# Mutating an antibody Fv against FliS

The target was the flagellar secretion chaperone FliS from Bacillota.

Target sequence: MLTGTPHQQNAALNQYRNTAVQTAAPEKLLLMLYDGAIRFLQQAIKAIESKKPNEAHQNIVKAQNIIVELTVTLNMDYPISHNLKSLYDFFFQHLVQANIKKDAKMIEDIVELLSDLRKTWEEAARIAKSQSHSGGAAGV

Starting Fv, numbered sequentially along each chain: VH: QVQLVQSGAEVKKPGASVKVSCKASGYGVRLRLINWVRQAPGQGLEWIGWINLLIGETKYNEKFKGRVTMTRDTSISTAYMELSRLRSDDTAVYYCATDISGFGLGLAYWGQGTLVTVSS VL: DIQMTQSPSSLSASVGDRVTITCKASQNISNFLAWFQQKPGKAPKALIYSASNLQSGVPSRFSGSGSGTDFTLTISSLQPEDFATYYCQQIKSPPFTFGQGTKLEIK

In silico complex, binder last:
Amino acid sequence: MLTGTPHQQNAALNQYRNTAVQTAAPEKLLLMLYDGAIRFLQQAIKAIESKKPNEAHQNIVKAQNIIVELTVTLNMDYPISHNLKSLYDFFFQHLVQANIKKDAKMIEDIVELLSDLRKTWEEAARIAKSQSHSGGAAGV
Amino acid sequence: QVQLVQSGAEVKKPGASVKVSCKASGYGVRLRLINWVRQAPGQGLEWIGWINLLIGETKYNEKFKGRVTMTRDTSISTAYMELSRLRSDDTAVYYCATDISGFGLGLAYWGQGTLVTVSS
Amino acid sequence: DIQMTQSPSSLSASVGDRVTITCKASQNISNFLAWFQQKPGKAPKALIYSASNLQSGVPSRFSGSGSGTDFTLTISSLQPEDFATYYCQQIKSPPFTFGQGTKLEIK
Repeated sequence: MLTGTPHQQNAALNQYRNTAVQTAAPEKLLLMLYDGAIRFLQQAIKAIESKKPNEAHQNIVKAQNIIVELTVTLNMDYPISHNLKSLYDFFFQHLVQANIKKDAKMIEDIVELLSDLRKTWEEAARIAKSQSHSGGAAGV
Repeated sequence: QVQLVQSGAEVKKPGASVKVSCKASGYGVRLRLINWVRQAPGQGLEWIGWINLLIGETKYNEKFKGRVTMTRDTSISTAYMELSRLRSDDTAVYYCATDISGFGLGLAYWGQGTLVTVSS
Repeated sequence: DIQMTQSPSSLSASVGDRVTITCKASQNISNFLAWFQQKPGKAPKALIYSASNLQSGVPSRFSGSGSGTDFTLTISSLQPEDFATYYCQQIKSPPFTFGQGTKLEIK
């Protein structure tokens, strides 16, 4: 993968998502998207601390693209999706302000919230896997 | 492990207001919706509404709209439910409960309940 | 509003019995249904989420089934601690209504 265009970043995100969908459960895809967003935001924090505002901007935008992807893939027929949309909208707007101010602490707040959300999804995936497995063995 | 601790019992006269608190602690509580549910003596459960603890967004059961206000203080992870213009049929145990809408676990954790008695 | 109707309203049973409680929604709620157990003087305890998924820490003798409008909670072998009131709740659309409850009594 050796293209140098701005399209490269969107292509990498699409490749990540497409690979996970074909080879992993939906919960695993979700966790990978959270991990990607967190990594970009951590890179943005480092860029701000190193006084590289253009690099910080690029990484914040990459994280925001992942948040948009999380948002647009929600099935709004499910009532739980409305709360997730509100959370994702909050994260996106908070990152707009963090990017304007180049405020690493605001980005850290979002990293912490995304990490908490990731852990909750990870635990839900573990419980669901455990319940599927217990049908054939000693019960739970 | 999530824990919800509610404020103590209240006795009120008709026409007054009551404000019940629900302090949330444990993993991930800032991301959770705090639901309020009540149960009149000898009766079933009735959903009042929810508040998003982080954002402060609310959804109310239309039955209570105009009389219920839900607020929160994010610094102490506490939700509040205020019910105004109390009537005797508002006598109930008021519960808070957690719901994380993206995770399919429903109302997994409940507070101990707060008895509100409305009598003249 | 979506009405949730439980049957029966009350039920007498013996330890070891298989017990079935039903919950009917006035419109399609897909699998957005939860089951709760409540003992006198206590807060409700979550049993089942998404119609059929067992909440963590709930004994495997409890199971849920159904989709759309008709849902069932089953206790395969009743234990002394299972005597309680049981509620279903729809979480498809607000207001998130509960069924009227089913009181399970010892015979």

All structures and effects on binding were computed predictions, not measurements.

## Step 1: light Y49R

Binding after light Y49R was predicted to be about the same. This framework tyrosine had grazed target I127 and Q131, whereas arginine hydrogen-bonded to Q131. The pose shifted, and heavy F103 gained packing on target I80 and L84 and a backbone hydrogen bond to N83. These additions brought no clear benefit, and the starting design was kept.

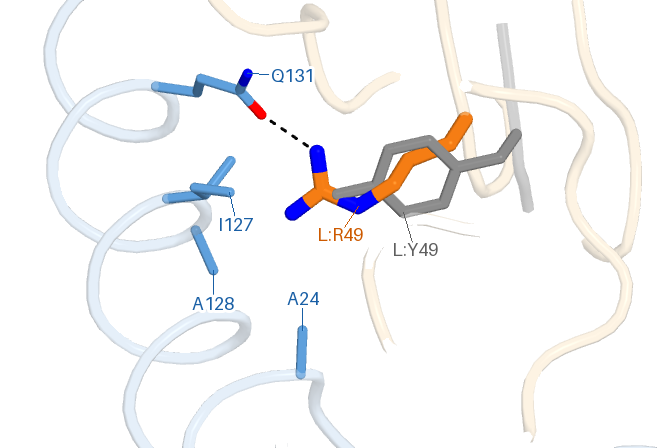
Light Y49R near target I127 and Q131, with the old side chain gray, the new one orange and target residues blue. The close-ups each come from a single predicted structure, whose polar contacts are dashed; the text follows the consensus of the predictions, so the two can differ.

## Step 2: heavy G102N and light F32I

With heavy G102N and light F32I, the predicted hold on the target was essentially unchanged. In CDR-H3, glycine had skimmed target I80, L84 and W121, while asparagine packed on I80. In CDR-L1, isoleucine preserved phenylalanine's contact with target Y78. As the pose moved, heavy W50 reached target P79, but light K92 lost its hydrogen bond to the target D77 backbone. Neither mutation was retained.

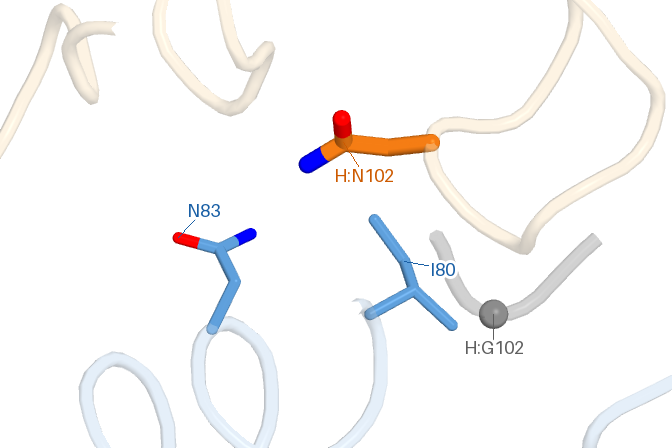
Heavy G102N near target I80 and N83, with the old binder overlaid on the new pose.

## Step 3: heavy E57Q and G102W

The heavy E57Q and G102W variant was predicted to bind about as well as the start. Glutamine in CDR-H2 kept glutamate's hydrogen bond to target S86, suggesting that this bond needed no charge. Tryptophan packed on target N83 and L87, and heavy F103 reached I80 in a shifted pose. The added bulk was accommodated without evident reward, and both mutations were dropped.

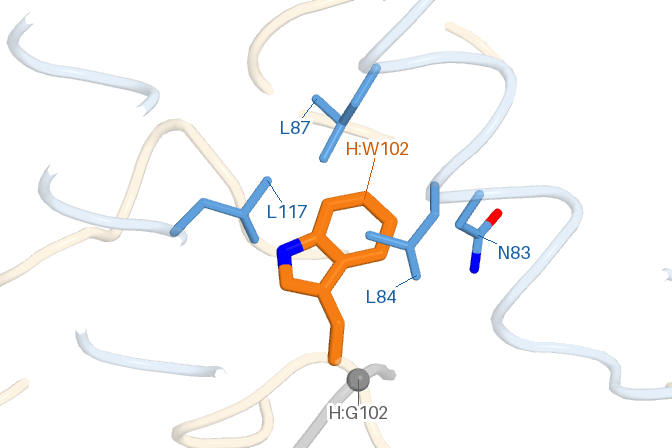
Heavy G102W near target N83, L84, L87 and L117, with the old binder overlaid on the new pose.

## Step 4: heavy L33K and L54T

Heavy L33K with L54T greatly impaired predicted binding. L33 in CDR-H1 had packed on target N83, and L54 in CDR-H2 on F90 and L113. The variant could not be placed with confidence, so its contacts were unknown. Burying a charge or shrinking a hydrophobic side chain could each have been costly. Both leucines stayed.

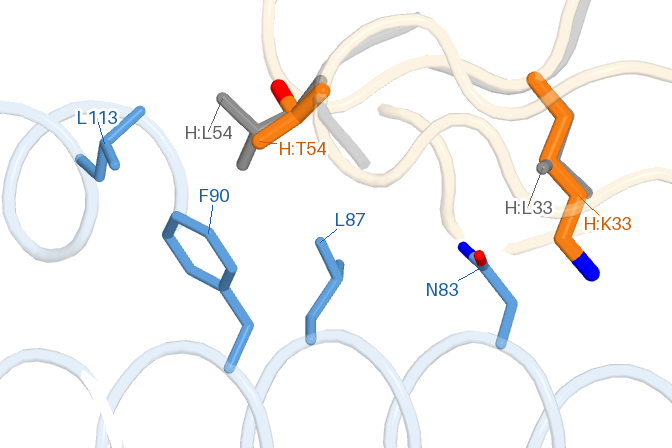
Heavy L33K and L54T overlaid on the earlier pose, near target N83, L87, F90 and L113.

## Step 5: heavy G102V

Binding after heavy G102V was predicted to be stronger, making this the best design so far. Valine traded glycine's faint contacts for light ones with target L117 and T120. The pose shifted and heavy F103 packed on target I80, but that had also happened in steps 1 and 3 without benefit. Contacts therefore explained little; branched valine may have helped by restricting a flexible loop.

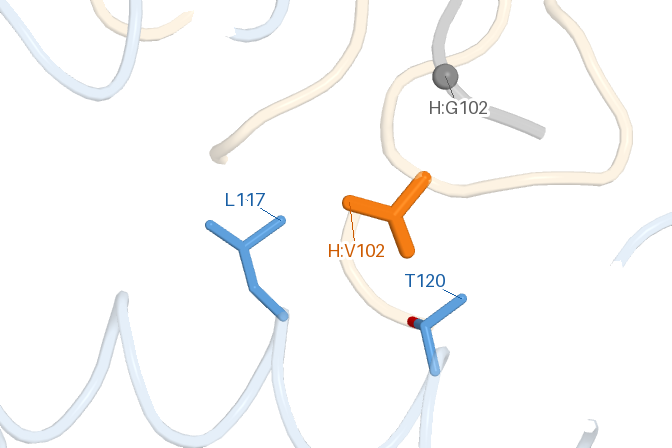
Heavy G102V near target L117 and T120, with the old binder overlaid on the new pose.

## Step 6: heavy V102S

With heavy V102S, the modelled hold loosened relative to the valine design. In place of valine's light contacts, serine made a backbone hydrogen bond to target N83, and heavy Y27 packed on D116 as the pose moved. Serine may have constrained the loop less, offsetting these additions. Valine was kept.

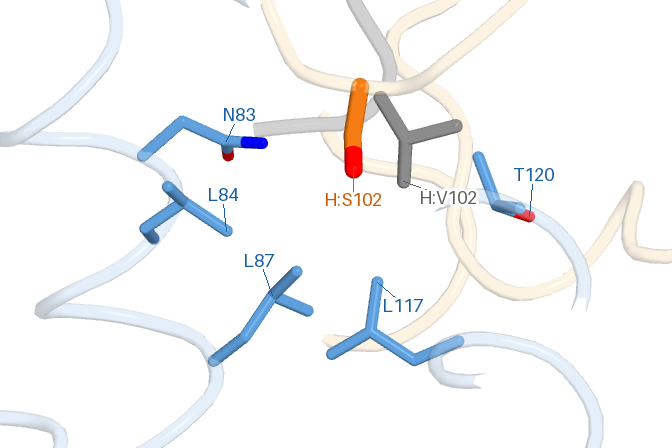
Heavy V102S near target N83, L84, L87, L117 and T120.

## Step 7: heavy G28A and V102P

The heavy G28A and V102P variant had improved predicted binding and became the best design so far. In CDR-H1, alanine packed on target D116, where glycine had made no lasting contact. Proline turned valine's glancing touch on target T120 into packing, although the shifted pose cost light K92 its bond to D77. Both mutations restrict the backbone and could have steadied their loops, but their contributions were not separated.

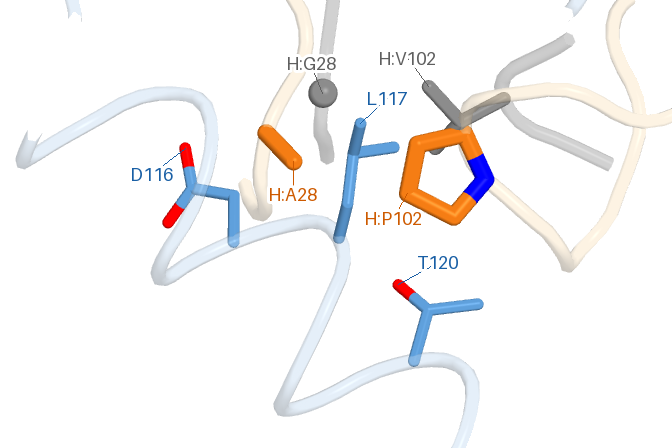
Heavy G28A and V102P near target D116, L117 and T120.

## Step 8: heavy L33I

Heavy L33I left predicted binding about where it was. Despite a shift in pose, isoleucine packed on target N83 as leucine had. The site apparently accepted either branching pattern in a nonpolar side chain of this size. Leucine remained.

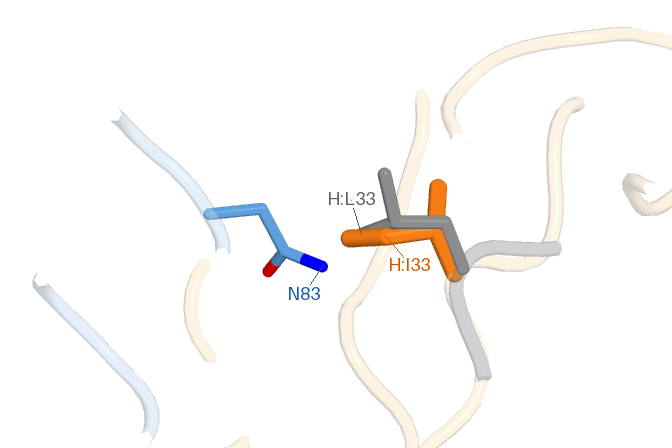
Heavy L33I beside target N83.

## Step 9: heavy F103T and light L54V

Binding after heavy F103T and light L54V was computed to be roughly the same. Phenylalanine in CDR-H3 had packed on target I80, L84, L117, T120 and W121. Threonine packed on L84 and L87 and kept the backbone hydrogen bond to N83, suggesting that the aromatic ring was dispensable. In CDR-L2, valine lost leucine's marginal contact with target Q131. Neither mutation was carried forward.

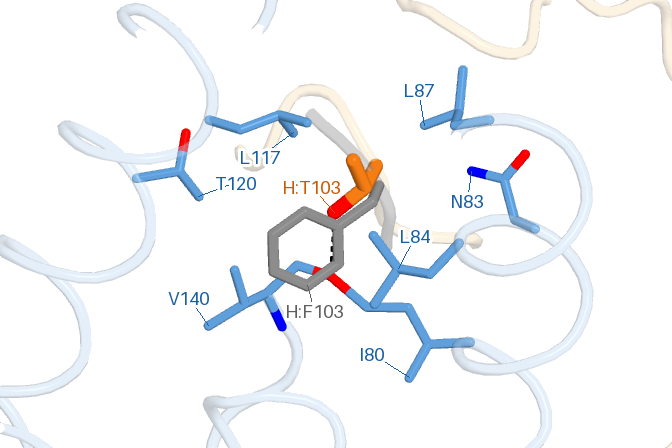
Heavy F103T near target I80, N83, L84, L87, L117 and T120.

## Step 10: light Y49F and Q55L

With light Y49F and Q55L, the predicted hold loosened. Y49 had only brushed target T19, and phenylalanine made no stable contact; neither did either residue at 55 in CDR-L2. The effect seemed indirect, through a changed pose. Heavy L31 gained target L87 and D116, and heavy L33 gained I80. However, heavy Y27 lost a hydrogen bond to target T120, heavy P102 its packing there, and heavy I55 its packing on F90. The pair was discarded.

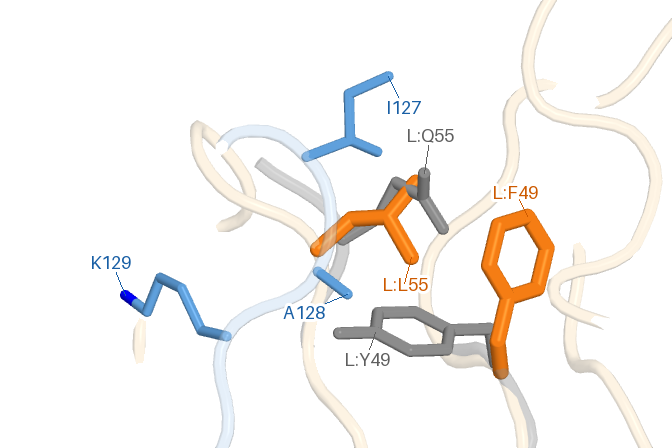
Light Y49F and Q55L near target I127, A128 and K129, with the old binder overlaid on the new pose.

## Step 11: heavy R30H and L31Y

The heavy R30H and L31Y variant was predicted to bind far more weakly. In CDR-H1, arginine had formed a salt bridge with target E112 and packed on L113. Histidine, shorter and mostly neutral, only grazed L113 and D116. Tyrosine kept leucine's contacts with target L113 and L117 and added L87 and D116. Light K92 regained its bond to target D77, but heavy L54 lost L113. The missing salt bridge or crowding by tyrosine could have been responsible, and neither mutation was kept.

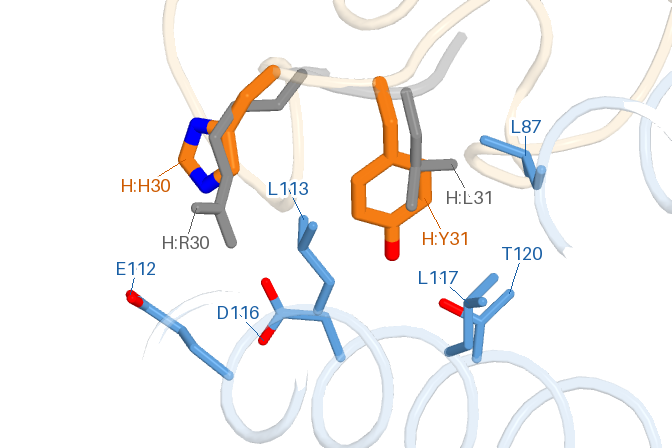
Heavy R30H and L31Y near target L87, E112, L113, D116, L117 and T120.

## Step 12: heavy F103P and light Y49R

Heavy F103P with light Y49R improved predicted binding, and both entered the best design so far. Proline gave up phenylalanine's packing on target T120 and W121 but retained I80, L84, L117 and the backbone bond to N83. Light R49 brushed target I127 and V140 instead of T19. In the shifted pose, heavy L31 packed on target L87 and light K92 again bonded to D77. Adjacent prolines may have stiffened CDR-H3 in a suitable shape. Y49R had been neutral in step 1, but on a different background, so neither mutation could be credited alone.

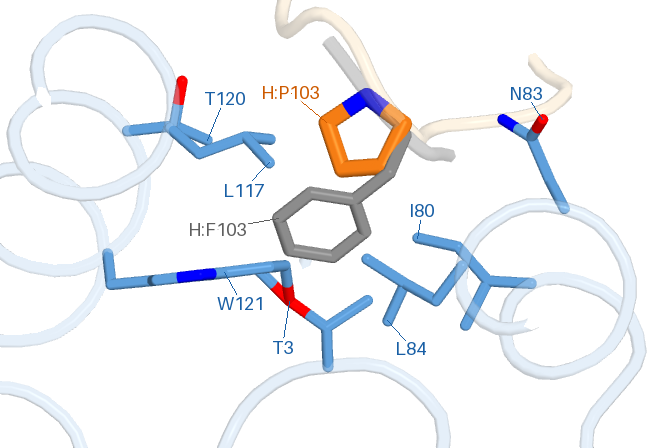
Heavy F103P near target I80, N83, L84, L117, T120 and W121.

## Step 13: heavy L33S and E57H

Binding after heavy L33S and E57H was predicted to be much weaker. Serine scarcely reached target N83, where leucine had packed, and histidine lost glutamate's hydrogen bond to S86. Heavy N52 also lost its bond to target N83, heavy L54 its packing on L113, and heavy L105 its packing on I80. As in step 4, a polar residue at 33 accompanied a large decline, though again alongside another mutation. Both were dropped.

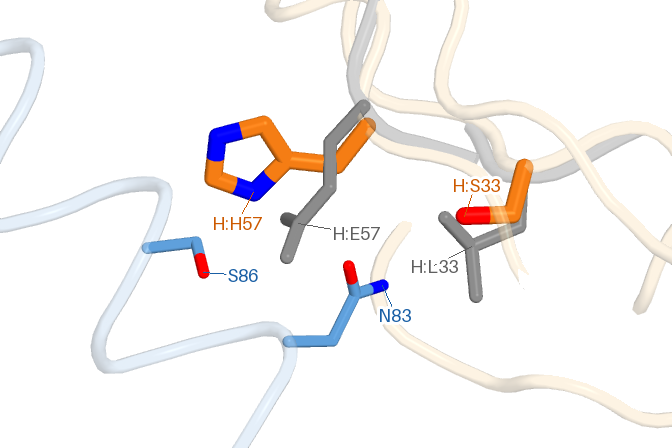
Heavy L33S and E57H near target N83 and S86.

## Step 14: heavy N52Q and S101L

With heavy N52Q and S101L, the modelled hold was about the same. The longer glutamine in CDR-H2 lost asparagine's hydrogen bond to target N83, only skimming N83 and L87. Leucine in CDR-H3 extended serine's packing on target T120 to A124, while heavy L105 lost I80. Gains and losses may have cancelled, and the pair was not retained.

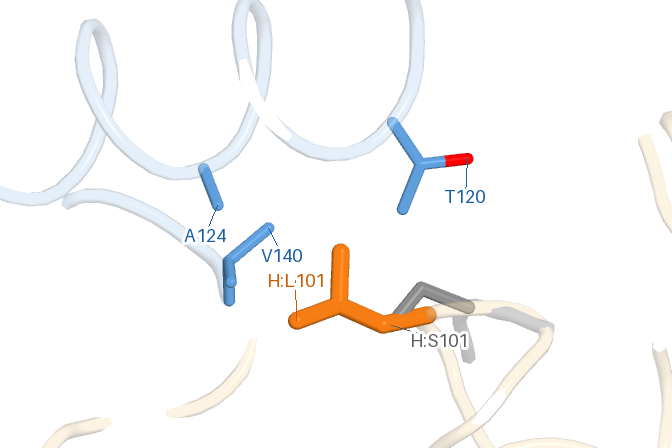
Heavy S101L near target T120, A124 and V140.

## The final design

The overall best came from step 12 and carried heavy G28A, G102P and F103P with light Y49R. Its interface was modelled with confidence, and its predicted binding was far better than that of the start.

Final sequence: VH: QVQLVQSGAEVKKPGASVKVSCKASGYAVRLRLINWVRQAPGQGLEWIGWINLLIGETKYNEKFKGRVTMTRDTSISTAYMELSRLRSDDTAVYYCATDISPPGLGLAYWGQGTLVTVSS VL: DIQMTQSPSSLSASVGDRVTITCKASQNISNFLAWFQQKPGKAPKALIRSASNLQSGVPSRFSGSGSGTDFTLTISSLQPEDFATYYCQQIKSPPFTFGQGTKLEIK

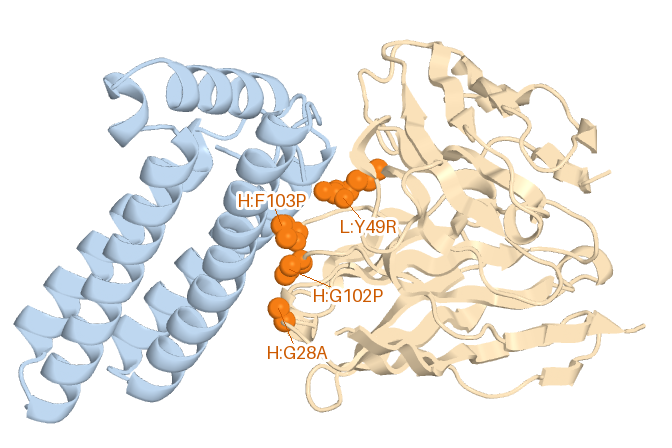
The final complex, with the target pale blue, the binder pale orange and side chains differing from the start as orange spheres.

## What the predictions favored

The heavy chain carried most of the interface, against the target's helices. The predictions favored aliphatic side chains at heavy 31, 54 and 55 over the hydrophobic surface of target L87, F90, F91, L113 and L117. In CDR-H3, they favored compact, backbone-restricting residues, with P102 on target T120 and P103 on I80, L84 and L117.

Around this core, the favored design had heavy R30 paired with acidic target D109 and E112, and heavy Y27 and A28 against D116. It kept leucine at heavy 33 on target N83, where isoleucine also served, and a hydrogen-bonding glutamate at heavy 57 for S86, where glutamine was tolerated. Light F32 and K92 met the target's D77–Y78 loop.

The predictions argued against serine at heavy 102. Less certainly, because these mutations came in pairs, they argued against polar residues at heavy 33 or 54, histidine at heavy 30 or 57, tyrosine at heavy 31, and light Y49F with Q55L. Added bulk or extra contacts alone did not reliably improve predicted binding.